Shaping a nanobody for the helical face of profilin

How does a small binder hold on to a surface made mostly of helices, where aromatic and aliphatic side chains lie among polar ones? It has to cover the greasy parts while leaving the polar groups either a partner or access to water. Here the target is profilin, an actin-binding protein, from Rhabditomorpha, and the binder is a nanobody.

Target sequence: MSGWDAYINTITGASPAIKRAAIVDGTSGAVWARTQDANTFSATEAELKKFVSLFDNLSDVPAQGADLEDVHYIVPRTEENLIFGKKDKSGFFAAKTKSAVLIAVYEGENQVSAQVRASVEKLAKYLESIGY

Starting nanobody: QVQLQESGGGLVQAGGSLRLSCAASGITSSTGPMAWYRQTPGKQRERIAIIINAGNPTYVDSVKGRFTISRDDAKNTMYLQMNSLIPEDTAVYYCNLDRLKGLDPESFWGRGTQVTVSS

Predicted structure:
């Protein structure tokens, strides 16, 4: 288990609503770590390269939506270094740090999504504090 | 309780090499990032290299290409290979280990080891 895998375990352990997660290179989309086995985060590197490029023009993202794991999400709005998407009762939060993008895919609404966002942002802030 | 001990410092001529070691004890499981900091007199302590796993180290520009950080998790030991040393590398070098308790950070430090690079 790599040290980056420990952070995947941290974020999936922060909430049972978080089903899959990944940490990817903020420019290339190369996977540093992801959930595997029964809960594999299945986005391809080509899909992730396109996905991380969304952070280059955040104002354009709501018009496009976002794709992860061959699933299309509506992006209602973006915030500084944060993209979040919704589909049915599922969603994702993606937080960009200096070097990486942290992605969590979750199920749930309202308070569940707010708690997931808080956990994702807290881990992203930690990664920035250690230089990532 | 976690304890960190640096070794390998000393006096070296410019252009030379040193290898620092940081032995960690009191660790019951794999932990988060380990880092090397350095401090020169009158300046703030600066993080110069950090490693979370063997594959993704990060360096500040002033040491990039000259220093290599590595870790051996079986021995709970981190290393800093310092090549092409220059007098500006003279400093006390500190080992650092961070970990998360839940989502809350904890940080541990060694006592430091002196590196002196003569011209």
């Amino acid at each position: 288990m790599s040290g980056w895998d420990a952070y995947i375990n941290t974020i999936t352990g922060a909430s049972p609503a978080i089903k899959r997660a990944a940490i990817v290179d903020g420019t290339s989309g190369a996977v540093w770590a992801r959930t595997q086995d029964a809960n594999t985060f299945s986005a391809t590197e080509a899909e992730l390269k396109k996905f991380v490029s969304l952070f280059d023009n955040l104002s354009d993202v709501p018009a496009q939506g976002a794709d992860l794991e061959d699933v299309h999400y509506i992006v209602p709005r973006t915030e500084e270094n944060l993209i979040f998407g919704k589909k049915d009762k599922s969603g994702f939060f993606a937080a960009k740090t200096k070097s990486a993008v942290l992605i969590a895919v979750y199920e749930g609404e309202n308070q569940v999504s707010a708690q997931v966002r808080a956990s994702v942002e807290k881990l992203a802030k930690y990664l920035e504090s250690i230089g990532y | 309780q976690v304890q960190l001990q640096e070794s390998g410092g000393g006096l070296v001529q410019a252009g030379g090499s040193l290898r620092l070691s940081c032995a960690a004890s009191g660790i019951t499981s794999s932990t988060g990032p380990m880092a090397w900091y350095r401090q020169t007199p009158g300046k703030q302590r600066e993080r110069i290299a950090i490693i979370i796993n063997a594959g993704n180290p990060t360096y500040v520009d002033s040491v990039k290409g000259r220093f290599t950080i590595s870790r051996d998790d079986a021995k709970n030991t981190m290393y800093l290979q310092m090549n092409s040393l220059i007098p500006e590398d003279t400093a006390v070098y500190y080992c650092n280990l961070d970990r998360l308790k839940g989502l809350d950070p904890e940080s541990f430090w060694g006592r430091g080891t002196q590196v002196t690079v003569s011209s």

Numbering runs sequentially along each chain and follows no antibody scheme. Every structure and every effect on binding described here comes from computation, with nothing measured. Each design makes one or more edits to the nanobody and is compared with the working design, the best so far.

What does S30->D do in CDR1? Predicted affinity stays about the same. The serine has no lasting contact with profilin and the aspartate only grazes target A6, so the new charge seems to find little to hold. The edit is not kept.

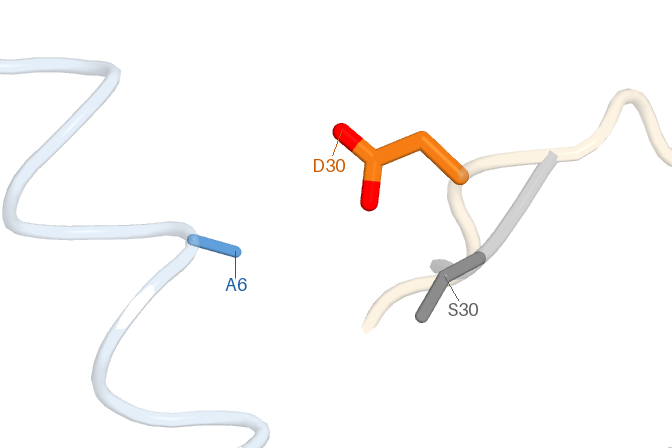
S30->D near target A6, with the old side chain in gray, the new one in orange and target residues in blue. Throughout, dashed lines are the polar contacts of just the one model drawn; only those that persist from model to model count as bonds in the text.

How does I50->W/I52->Y/T58->I fare in CDR2? It ranks lower and is dropped. In the working design, I50 rests on target I130, I52 lies against target G3, W4 and Y132, and T58 brushes Y132. The variant cannot be placed reliably, so crowding by two large rings is only a guess.

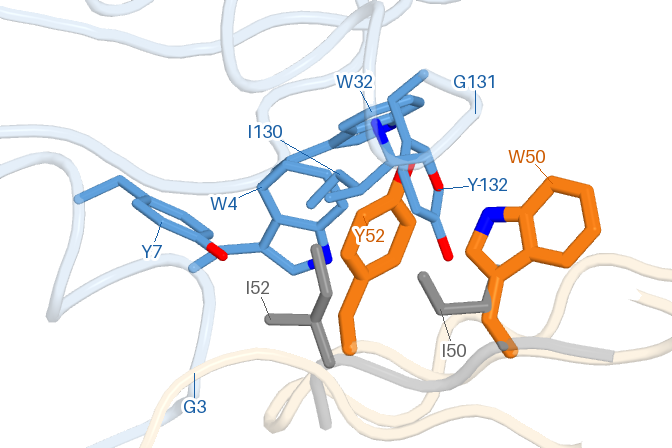
I52->Y and I50->W laid onto the earlier design's pose, with target G3, W4, Y7, W32, I130, G131 and Y132.

What about I50->L/N56->D in the same loop? Computed binding goes down, and the pair is discarded. It reshapes the side chain on target I130 and puts a charge on the residue whose backbone hydrogen-bonds to target Y132. That residue ends profilin's chain, so its carboxylate might repel an aspartate, but the modelled pose is too uncertain to blame either edit.

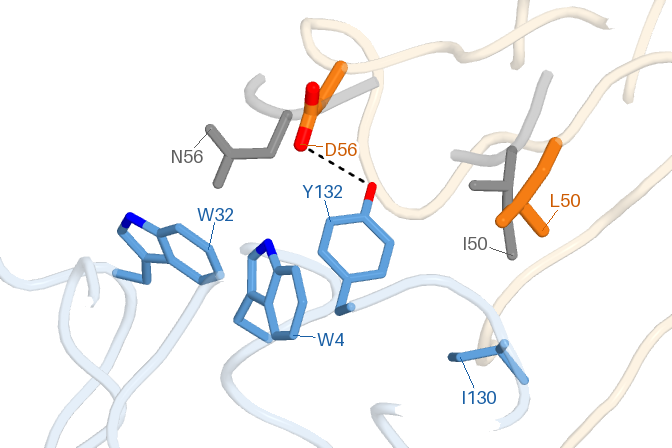
I50->L and N56->D with target W4, W32, I130 and Y132.

What follows from T58->L, also in CDR2? It is predicted to stabilize the complex and enters the working design. Threonine only skims target Y132, whereas leucine settles against both G131 and Y132. A longer nonpolar side chain probably covers the end of profilin's chain better.

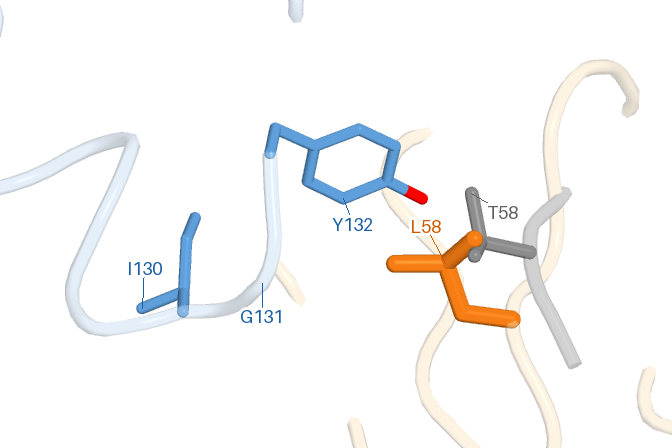
T58->L beside target I130, G131 and Y132.

What happens with T31->A/R99->Q, in CDR1 and CDR3? Predicted affinity is higher, and both edits are carried forward. Binder position 31 trades a faint touch on target G3 for one on A6, position 99 gives up its light contact with target Y126, and framework R47 stops packing against target I130. These contacts do not explain the gain.

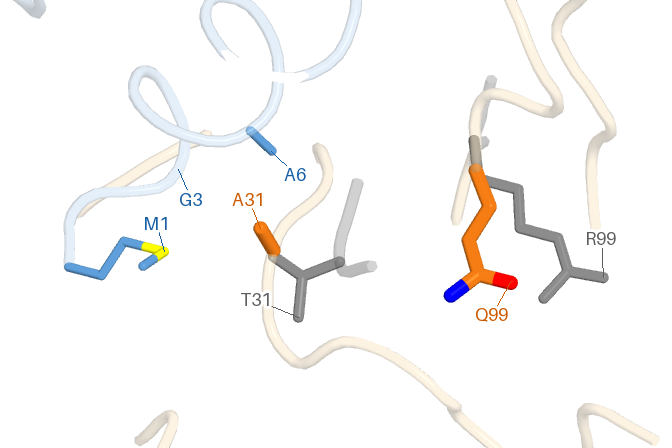
T31->A and R99->Q with target M1, G3 and A6.

How does CDR1 respond to S30->D/G32->Y? The pair is predicted to boost binding and is adopted. Neither old residue holds a contact, but D30 now leans on target M1 and binder Y32 grazes target Y7. Binder A31 and P33 also close onto Y7, and R47 regains I130. Replacing a flexible glycine may reseat the loop, though the tyrosine is never tested alone.

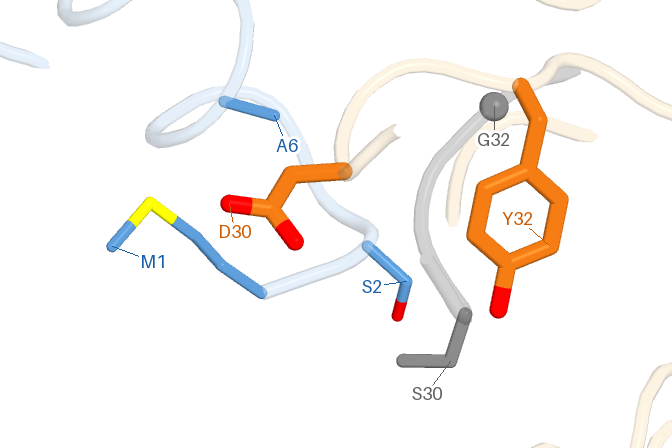
S30->D and G32->Y, with the old binder laid onto the new pose, near target M1, S2 and A6.

What is the effect of D98->I/P105->F in CDR3? Computed binding drops sharply, so neither edit stays. Both original residues press on target Y126, and D98 also hydrogen-bonds to it. The variant has no trustworthy pose, but losing a polar partner and a loop-shaping proline together could upset the fit around that ring.

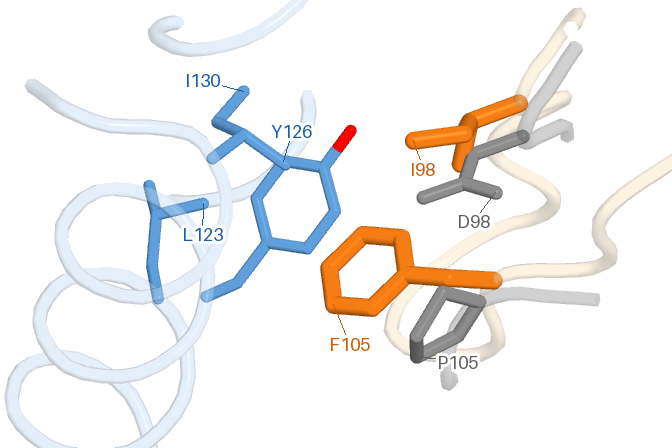
D98->I and P105->F with target L123, Y126 and I130.

What does G55->R bring to CDR2? The design ranks about level, and glycine remains. Neither residue makes a persistent contact with profilin, so in this setting the long, charged side chain appears to go unused.

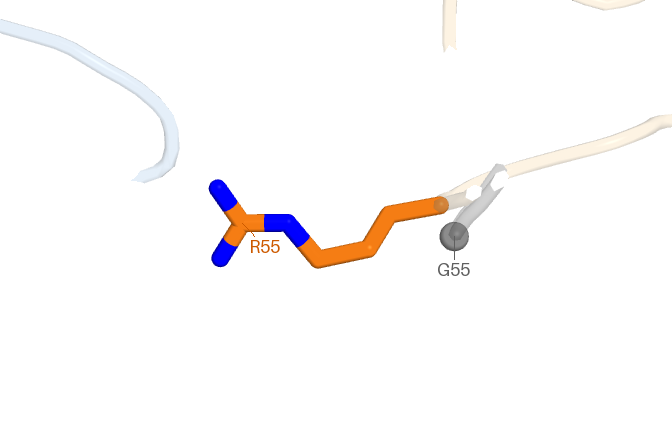
G55->R, with no target residue close enough to be drawn.

Where does D30->E/N53->G/D98->K lead, with one edit in each CDR? It is predicted to destabilize the complex and is set aside. E30 leaves target M1 for A6 and a hydrogen bond to N9, while G53 loses a light touch on target W4. K98 lies on target I130, giving up the aspartate's packing and hydrogen bond with Y126. Binder I52 gains I130, but it and P33 leave target Y7, and L103 leaves target T10. The new contacts apparently fail to repay the losses on the two tyrosines.

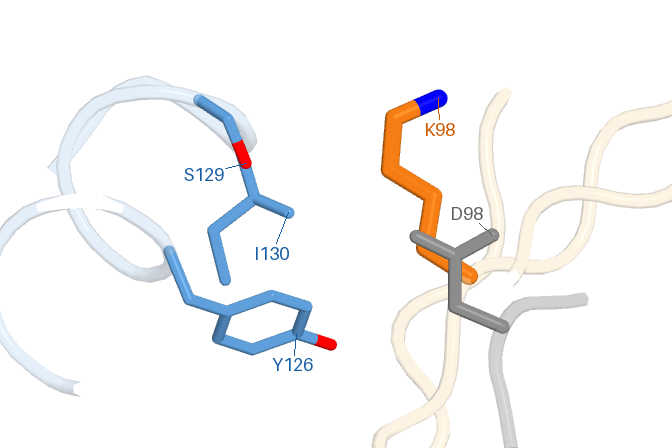
D98->K beside target Y126, S129 and I130.

How does N53->D/G55->R/N56->H play out in CDR2? Computed binding goes up, and all three edits join the working design. D53 turns a faint contact into packing on target G3 and a hydrogen bond to the backbone of W4, at the start of a helix, where negative charge is generally welcome. R55 bonds to target W4 through its own backbone and also reaches the backbone of target W32. Histidine shifts position 56 from W4 to W32, stacking up both a hydrogen bond and packing while keeping the backbone link to Y132. Binder I50 gains Y132 too. Since arginine alone made no difference, its contacts probably depend on its new neighbors.

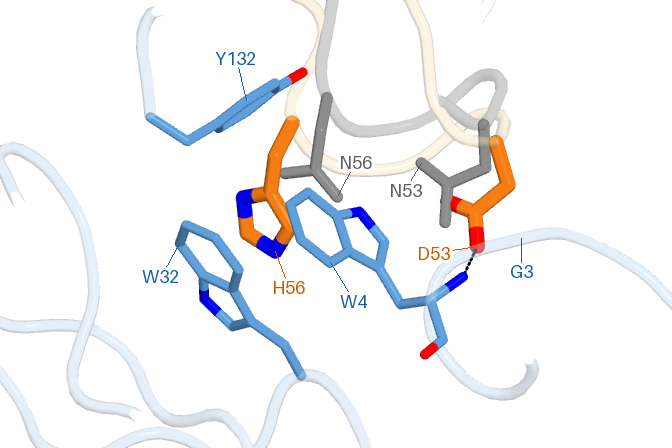
N56->H and N53->D among target G3, W4, W32 and Y132.

What comes of P33->A in CDR1? The design ranks higher and becomes the working design. Proline packs against target Y7, Y126 and I130, which alanine only just reaches. However, binder A31 gains target A6, and D98 gains I130 and now bonds to Y126 through its backbone in place of its side chain. The smaller, less constrained residue may let its neighbors settle more closely.

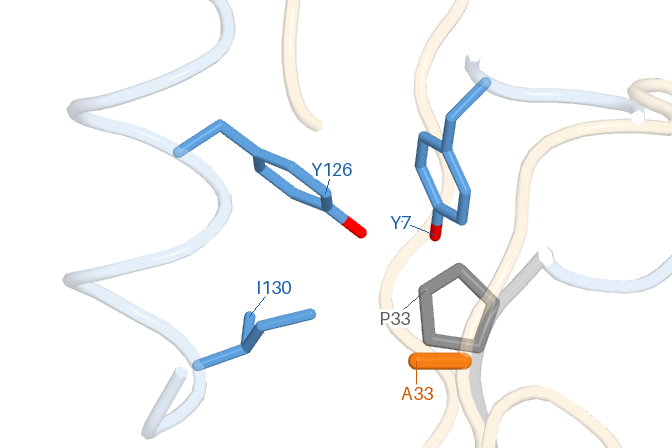
P33->A facing target Y7, Y126 and I130.

What does S107->T change in CDR3? Predicted affinity is essentially unchanged, and serine stays. Neither side chain engages profilin, so the extra methyl group has nothing there to cover.

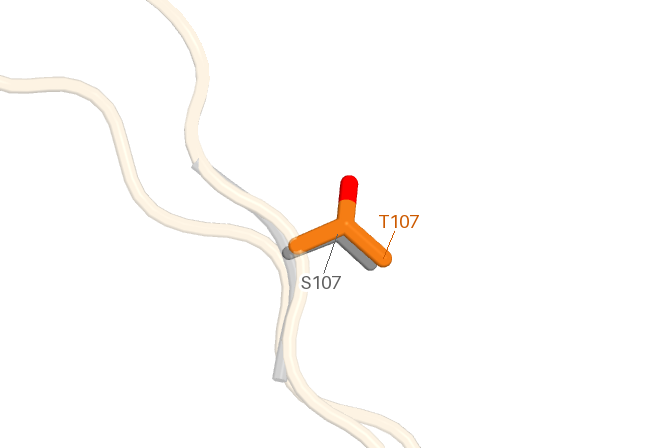
S107->T, with no target residue near enough to show.

How does L58->I/Q99->M/D104->N compare? Computed binding holds about steady, and the edits are not taken up. Isoleucine covers target Y132 as leucine does, and methionine brushes target Y126 as glutamine now does. N104 loses the salt bridge to target K122, which suggests that the bridge is dispensable, unless the other edits offset its loss.

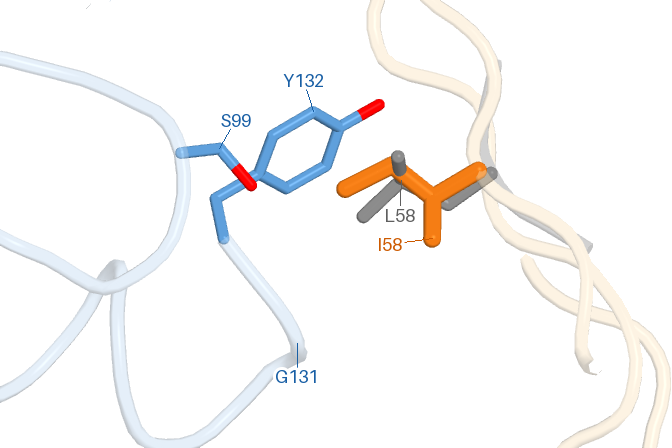
L58->I with target S99, G131 and Y132.

And A31->G/H56->Y/L103->V, spread across the three CDRs? Predicted affinity is far lower, and the working design stands. Glycine scarcely reaches target A6 and Y7, where alanine fits closely. Y56 still lies on target W32 but lacks histidine's hydrogen bond to it. Valine keeps only target K122 out of leucine's T10, S119, K122 and L123. The R55 bond to W4 and the D104 salt bridge vanish as well. All three loops seem to loosen, so no single edit can be blamed.

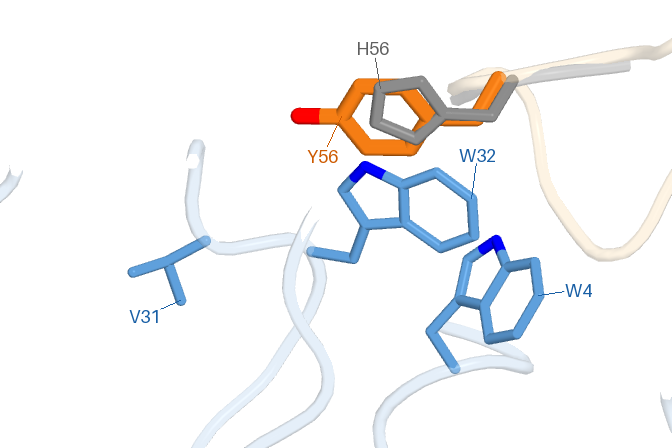
H56->Y next to target W4, V31 and W32.

What results from R55->Y/L100->E/P105->D? It is predicted to diminish binding greatly and is left behind. Y55 loses arginine's bonds to target W4 and W32, binder D53 lets go of G3 and its bond to W4, and A31 slips off A6. E100 and D105 both stay on target Y126, but position 100 no longer covers Y7. New hydrogen bonds from binder D98 to Y126 and G102 to K122 do not compensate. Setting two carboxylates against an aromatic patch is probably costly, as is disturbing the CDR2 network.

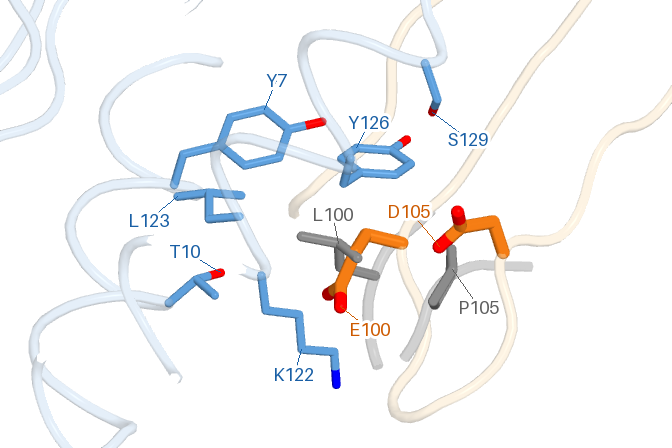
L100->E and P105->D with target Y7, T10, K122, L123, Y126 and S129.

The best design overall is the one reached with P33->A. It carries S30->D/T31->A/G32->Y/P33->A/N53->D/G55->R/N56->H/T58->L/R99->Q, ranks far higher than the start and has a confidently predicted interface.

Final nanobody: QVQLQESGGGLVQAGGSLRLSCAASGITSDAYAMAWYRQTPGKQRERIAIIIDARHPLYVDSVKGRFTISRDDAKNTMYLQMNSLIPEDTAVYYCNLDQLKGLDPESFWGRGTQVTVSS

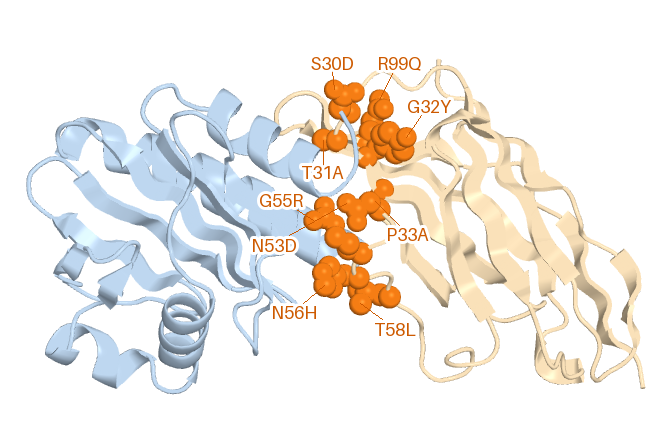
The whole final complex, with profilin in pale blue, the nanobody in pale orange and side chains that differ from the start as orange spheres.

What does this target want from a binder? The predictions favor aliphatic cover for its nonpolar patches: binder I50 and I52 over target W4, Y7, I130 and Y132, leucine or isoleucine at 58 on Y132, L100 across Y7 and Y126, and L103 reaching T10 and L123. They favor hydrogen bonds around that core, with binder D53, R55 and H56 at target W4 and W32, and framework R47 at the backbone of I130. Binder D98 and P105 flank target Y126, while alanines at 31 and 33 suit the fit near Y7.

The predictions discourage large rings at binder 50 and 52, acids at 100 and 105, replacing D98, and shortening residues 31 and 103, although each warning comes from combined edits. They show little return from editing position 107, which makes no contact with profilin.